Side-chain preferences of a minibinder against a PilZ domain-containing protein

The target was a PilZ domain-containing protein from Acidobacteriota, with the sequence: MDRSRVRIGRPPARSESMPSTHKKVIVRKVDRDSISGYVSPTSFVREGKLELLNTAGNVVGIDLKDIKSVYFVREFGDSESLLRKTFTSRPRTEGLWVRLKFKDKEVVEGLMPNDLSQQIDEGFLINPPDLRSNTQRIFVPRSALESLTVLAVIGATHRKRRRPEDQLQVPMFGE

The starting design was a minibinder of 74 residues, with the sequence: MKIELEASNISEEAKKRFKEFQEKKKPKLFLIVEVEGNVFAYMFFQDENGEQFLSVFNFPSKEAAEEFKKKYLQ

Backbone model:
Amino acid sequence: MDRSRVRIGRPPARSESMPSTHKKVIVRKVDRDSISGYVSPTSFVREGKLELLNTAGNVVGIDLKDIKSVYFVREFGDSESLLRKTFTSRPRTEGLWVRLKFKDKEVVEGLMPNDLSQQIDEGFLINPPDLRSNTQRIFVPRSALESLTVLAVIGATHRKRRRPEDQLQVPMFGE
Amino acid sequence: MKIELEASNISEEAKKRFKEFQEKKKPKLFLIVEVEGNVFAYMFFQDENGEQFLSVFNFPSKEAAEEFKKKYLQ
Repeated sequence: MDRSRVRIGRPPARSESMPSTHKKVIVRKVDRDSISGYVSPTSFVREGKLELLNTAGNVVGIDLKDIKSVYFVREFGDSESLLRKTFTSRPRTEGLWVRLKFKDKEVVEGLMPNDLSQQIDEGFLINPPDLRSNTQRIFVPRSALESLTVLAVIGATHRKRRRPEDQLQVPMFGE
Repeated sequence: MKIELEASNISEEAKKRFKEFQEKKKPKLFLIVEVEGNVFAYMFFQDENGEQFLSVFNFPSKEAAEEFKKKYLQ
């Protein structure tokens, strides 16, 4: 029996919003500085800032406009986080094959999921071309980009479908 | 930032409508795309500052996507 549901009216403590393990990230700033730390995988952007638990144990907010990209990494110690910036062949998993052009002229390709439940209004989550690299996922703020180009639409080959209303559970989407 | 649509597996008619969306600075565009037995709706928005946005919906059928399009776009 879950007795915690009986006391629903109590406001949540800050730590209650993070029941899952934090993920290791390297925050690449537009001024070429980088900061290692941890983020909540489900709620790392709030009010235009990335919430980072730094390696010293402090929670800091980093303005998204100061961020170039956020690498979700396996380990902090690697000097090169991406093995490959572009695909060598058509991606085999469902999603949008995209090309991101940064304001500093860097170009990176990735696979953006077709599932709105993983989308963040302030930027884009992409899977890098080579998942063997230390970087497993990249968050890119909109403010870091000149453009996003859809290179191909890749559908699922499995019969796993979701209803449109499951994808539209964010009310502000409809404007 | 701008969104570009260069996908080779989208019809030339859809690409033309996207070009019109861009050039005429329309506030939104709703494209229904069938790919590998899946039905997607791609919704493009742009605000008064020229910021462009993309949202994607997966539908069980083309009929469901067309019904949603009519209701959503009035």

The site centred on a target strand running from E146 to I154, with which the binder's first strand paired through backbone hydrogen bonds. The binder's other strands met a surface that mixed hydrophobic target residues, including L96, L116 and V153, with charged ones such as R142. All structures and changes in binding described here were predicted by computation, and none was measured. Each design carried one mutation and was compared with the best design so far, called the reference, which at first was the starting design.

The first mutation, F68A, removed an aromatic ring from the binder's second helix, where F68 had no steady contact with the target. The variant showed neither gain nor loss in predicted binding. Alanine made no steady contact either, which suggested that the ring had contributed little to the interface.

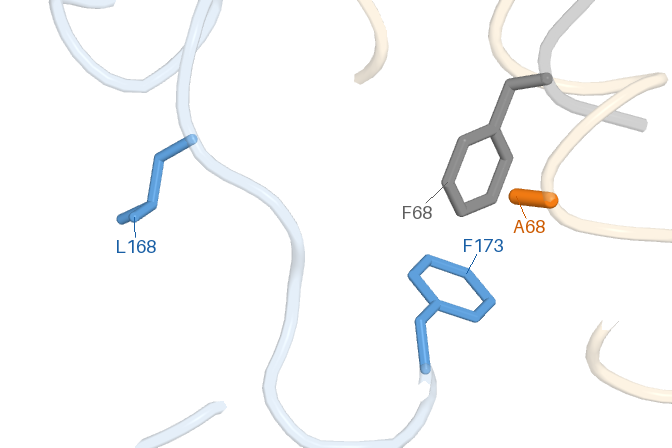
F68A near target L168 and F173, with the old side chain in gray, the new one in orange and target residues in blue. These views use one predicted model apiece and draw its polar contacts as dashes; the discussion ignores those that don't recur across predictions.

N38V altered the binder's third strand, where N38 only grazed target G155, A156 and R161. It brought no appreciable change in predicted binding. Valine rested more fully against target G155 and A156, but these small loop residues probably offered little hydrophobic surface to bury.

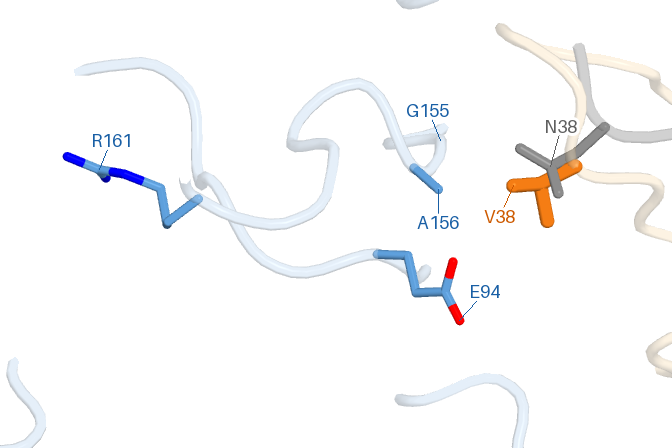
N38V with target E94, G155, A156 and R161.

F45R, also in the third strand, replaced a phenylalanine that lay against target F173. With this mutation the modelled interaction was greatly reinforced, and the design became the reference. R45 formed a salt bridge with target D121, while binder F53 gained contact with the same aspartate and binder M1 and I3 with target L148. Pairing a long, positive side chain with D121 appeared to be worth more than the aromatic contact, and may have helped to seat the neighbouring strands.

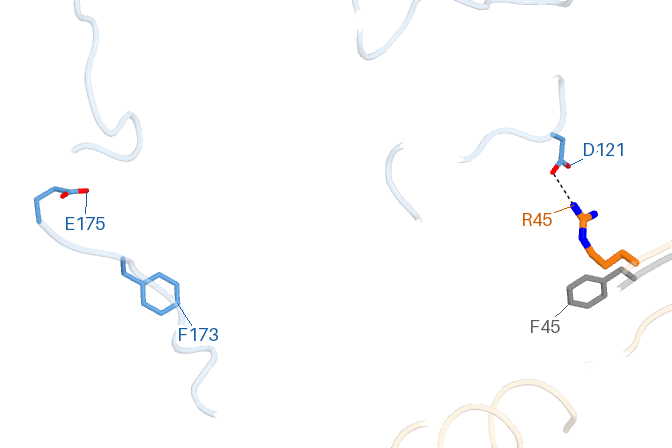
F45R with target D121, F173 and E175.

I3F enlarged a residue of the binder's first strand that touched target L148. The variant was predicted to bind worse and was dropped. Phenylalanine reached both F124 and L148 of the target, and contacts appeared elsewhere with target V153 and E94, but binder F57 lost touch with target L116. The ring may have disturbed the fit of the sheet, although the contacts gave no clear explanation.

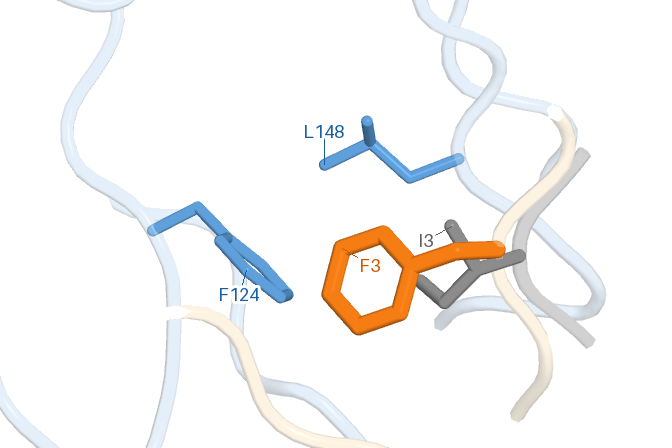
I3F with target F124 and L148.

Q52W changed a residue in the binder's fourth strand whose backbone was hydrogen-bonded to target R142. The prediction was a far worse binder. That bond survived and binder E4 gained one to target T149, but binder M1 lost contact with target R142 and L148, and binder V56 lost its backbone bond to target Q119. Tryptophan added no contact of its own, and its bulk seemed to unsettle other parts of the interface.

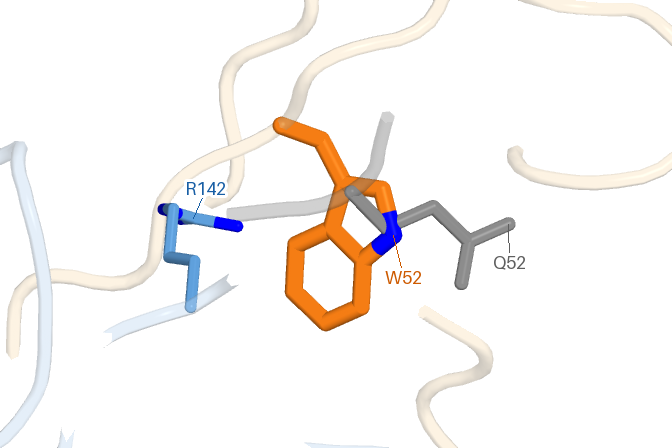
Q52W beside target R142.

F53K replaced the next residue along, whose ring lay against target D121 and R142. Owing to this mutation, the computed interaction was severely undermined. Lysine kept only the contact with R142, the salt bridge from binder R45 to D121 disappeared, and binder M1 and I3 came away from target L148. The ring had probably supported this charged patch, whereas lysine brought another positive charge near two arginines.

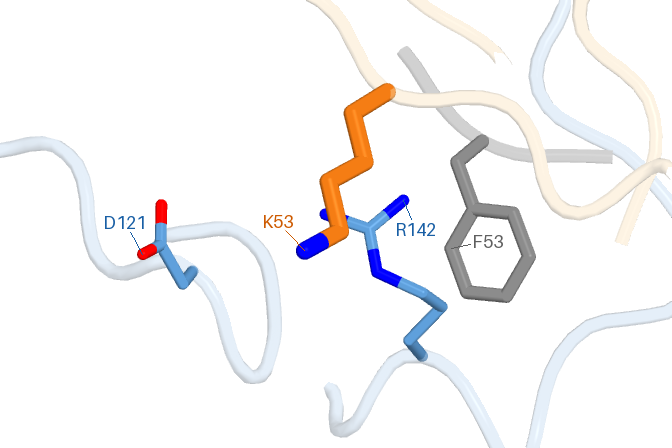
F53K with target D121 and R142.

Y42F removed the hydroxyl from a tyrosine in the binder's third strand that touched target L96, V150 and V153. The variant neither gained nor lost predicted affinity, so tyrosine stayed in the reference. Phenylalanine still met L96 and V153, though no longer V150, and binder F40 gained contact with target E94. The hydroxyl thus seemed dispensable on this hydrophobic patch.

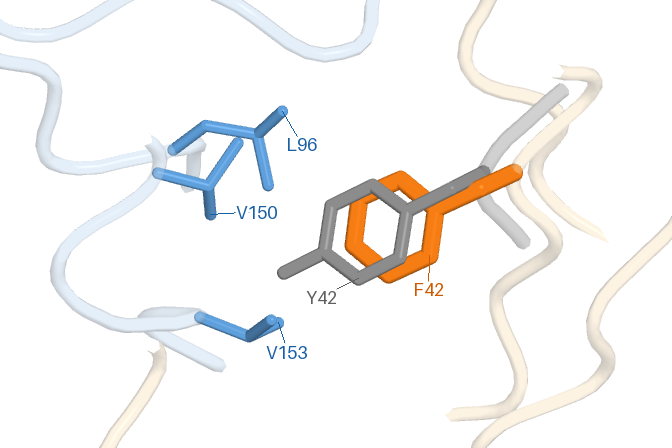
Y42F with target L96, V150 and V153.

S55K lengthened a fourth-strand residue that had only brushed target Q119. Predicted binding was essentially unchanged, and the mutation was not retained. Lysine lay against target L116 and formed a salt bridge with target D121. Because binder R45 already paired with that aspartate, a second positive partner may have had little to add.

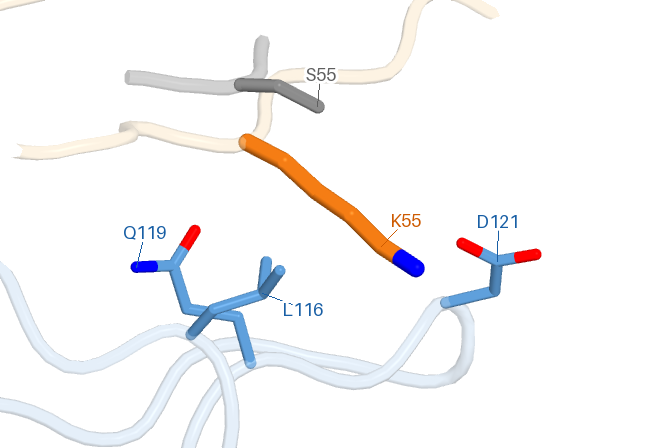
S55K with target L116, Q119 and D121.

A7L fell in the loop after the binder's first strand, where A7 shared a backbone hydrogen bond with target V150. The mutation greatly weakened the modelled interaction. Leucine lacked that bond and made only glancing contact with target L151 and A152. The binder shifted, losing the bond from its N9 to the backbone of target V153 and the contact of its F53 with target D121. There was probably too little room for leucine where the two backbones ran so close.

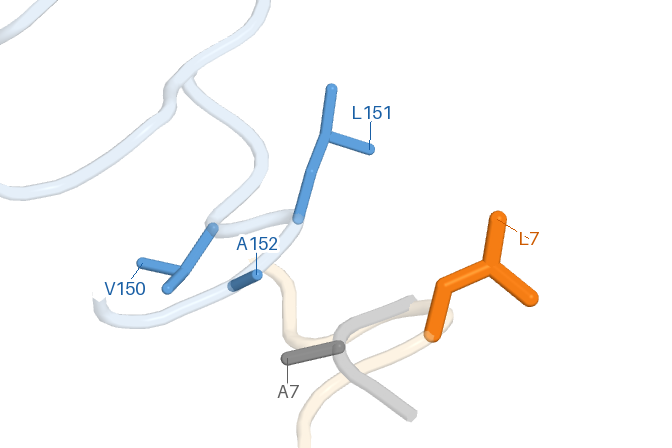
A7L with target V150, L151 and A152.

Q52Y returned to the binder glutamine whose backbone bonded to target R142. This variant was dropped, as it was predicted to bind far worse. The bond again persisted, but the binder moved, its M1 and I3 leaving target L148 and its F40 leaving target N114. New contacts with target T149, L168 and F173 did not compensate. Together with Q52W, this suggested that a large aromatic residue here was incompatible with the seating of the first strand.

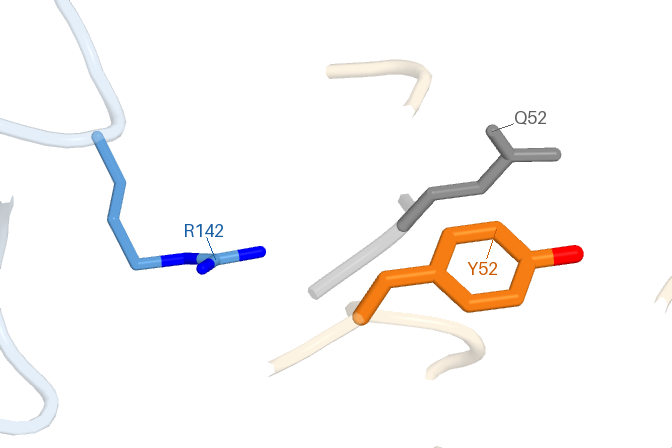
Q52Y beside target R142.

Y42L put an aliphatic side chain in place of the tyrosine that touched target L96, V150 and V153. The result was a better binder by prediction, and this design, carrying both F45R and Y42L, became the reference. Leucine itself touched only L96, but binder L54 now joined it there, binder F40 exchanged target N114 for I154, and the backbone of binder N58 bonded to N114. Since phenylalanine had made no difference, the benefit probably came from replacing the ring with a smaller hydrophobic group that let neighbouring residues settle closer.

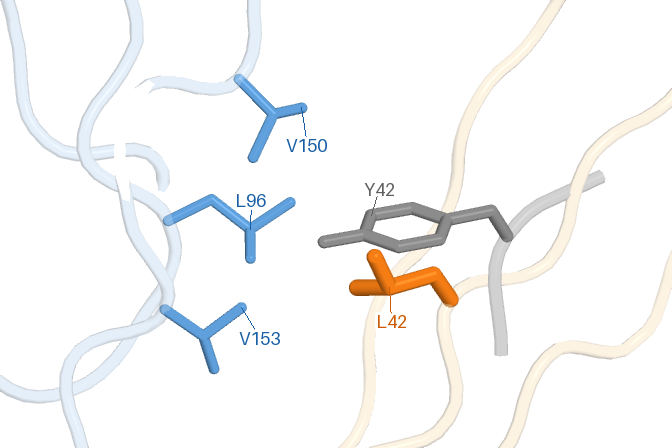
Y42L with target L96, V150 and V153.

E6V replaced a binder loop glutamate that formed a salt bridge with target R99, touched T149 and shared a backbone bond with V150. The predicted interaction was largely undisturbed, and the reference stood. Valine gave up the salt bridge but kept the other contacts. Elsewhere, binder I10 gained contact with target V153, while binder M1 lost target S147 and L148. The backbone pairing seemed to matter more here than the charge.

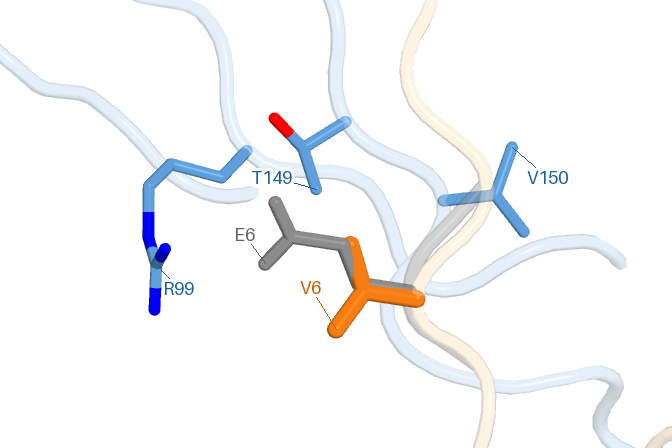
E6V with target R99, T149 and V150.

N58F altered a fourth-strand asparagine that was hydrogen-bonded to target E94 and, through its backbone, to target N114. The variant had weaker predicted binding and was set aside. Phenylalanine lay against target E94, G95 and N114 but made neither bond. A nonpolar ring was probably a poor substitute for a hydrogen-bonding group beside an acidic residue.

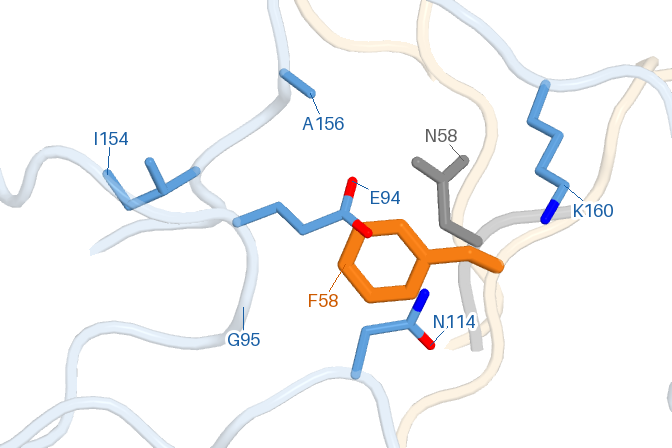
N58F with target E94, G95, N114, I154, A156 and K160.

N58K exchanged the same asparagine, with its bonds to target E94 and N114, for a positive residue. There was no clear change in computed binding, and asparagine was kept. Lysine also lost the backbone bond, but it formed a salt bridge with E94, while binder F40 and V56 gained contact with N114. The contrast with phenylalanine suggested that E94 favored a polar partner, whether neutral or positive.

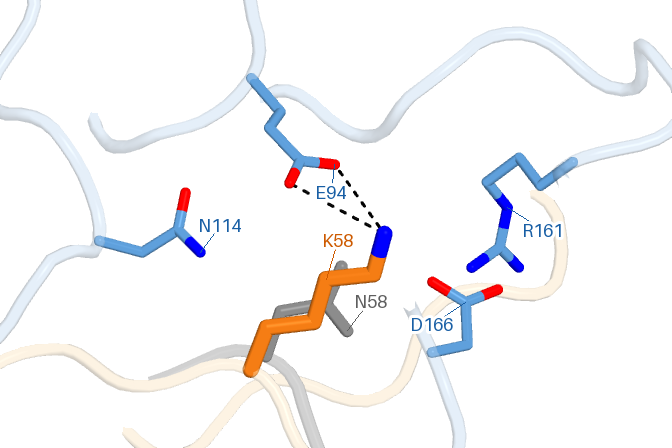
N58K with target E94, N114, R161 and D166, the old binder being superimposed on the new pose.

E4M changed a first-strand residue that paired with the backbone of target L148 and V150 and leaned against T149. The mutation left the modelled interaction about as strong as before and was not carried forward. Methionine reproduced all of these contacts, consistent with a position that worked mainly through its backbone.

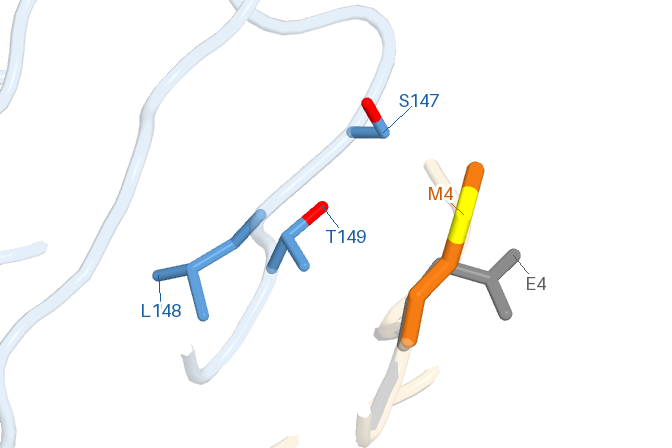
E4M with target S147, L148 and T149.

F57K replaced a fourth-strand ring that contacted target L116, R162, R163 and P164. The variant was predicted to bind about equally well, and the reference was unchanged. Lysine only skimmed target N114 and L116, and the binder shifted. Binder N58 traded its earlier hydrogen bonds for a different one to target N114, which binder F40 and V56 now also touched. These contacts may have offset the loss of the ring.

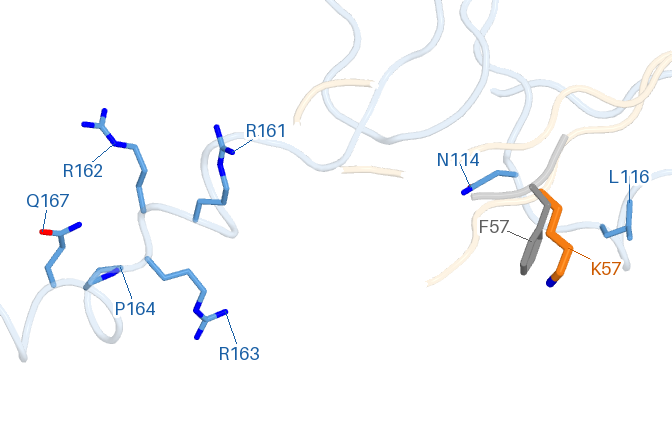
F57K with target N114, L116, R161, R162, R163, P164 and Q167.

The best design overall carried F45R and Y42L and was predicted to bind far better than the starting design, with a confidently modelled interface. Its sequence was: MKIELEASNISEEAKKRFKEFQEKKKPKLFLIVEVEGNVFALMFRQDENGEQFLSVFNFPSKEAAEEFKKKYLQ

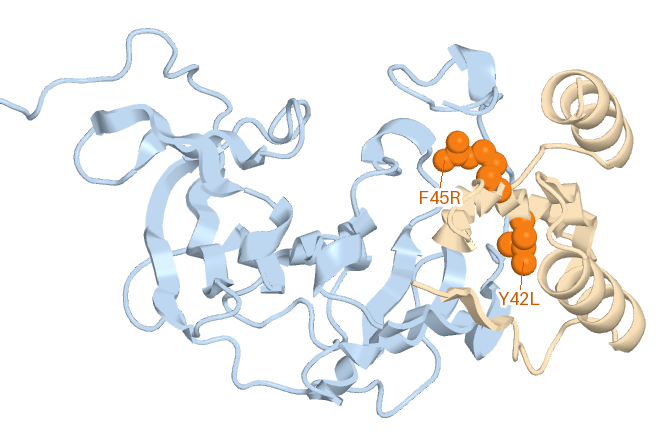
The final complex, with the target in pale blue, the binder in pale orange and the side chains changed by F45R and Y42L as orange spheres.

Taken together, the predictions favored a binder whose residues 2, 4, 6 and 7 paired through their backbones with target E146, L148 and V150. Binder positions 4 and 6 tolerated hydrophobic replacements, but position 7 favored the small alanine over leucine, and position 3 isoleucine over phenylalanine. At target D121 and R142, the preferred arrangement was an arginine at binder position 45 supported by a phenylalanine at 53. Against target L96, leucine at binder position 42 did better than either aromatic residue, and target E94 was best met by a hydrogen-bonding or positive side chain at binder position 58.

The mutations at binder positions 38, 55, 57 and 68 made little predicted difference, even where they added contacts. The choices most strongly disfavored were leucine at 7, a large aromatic residue at 52 and lysine at 53, each of which cost contacts beyond the mutated residue itself.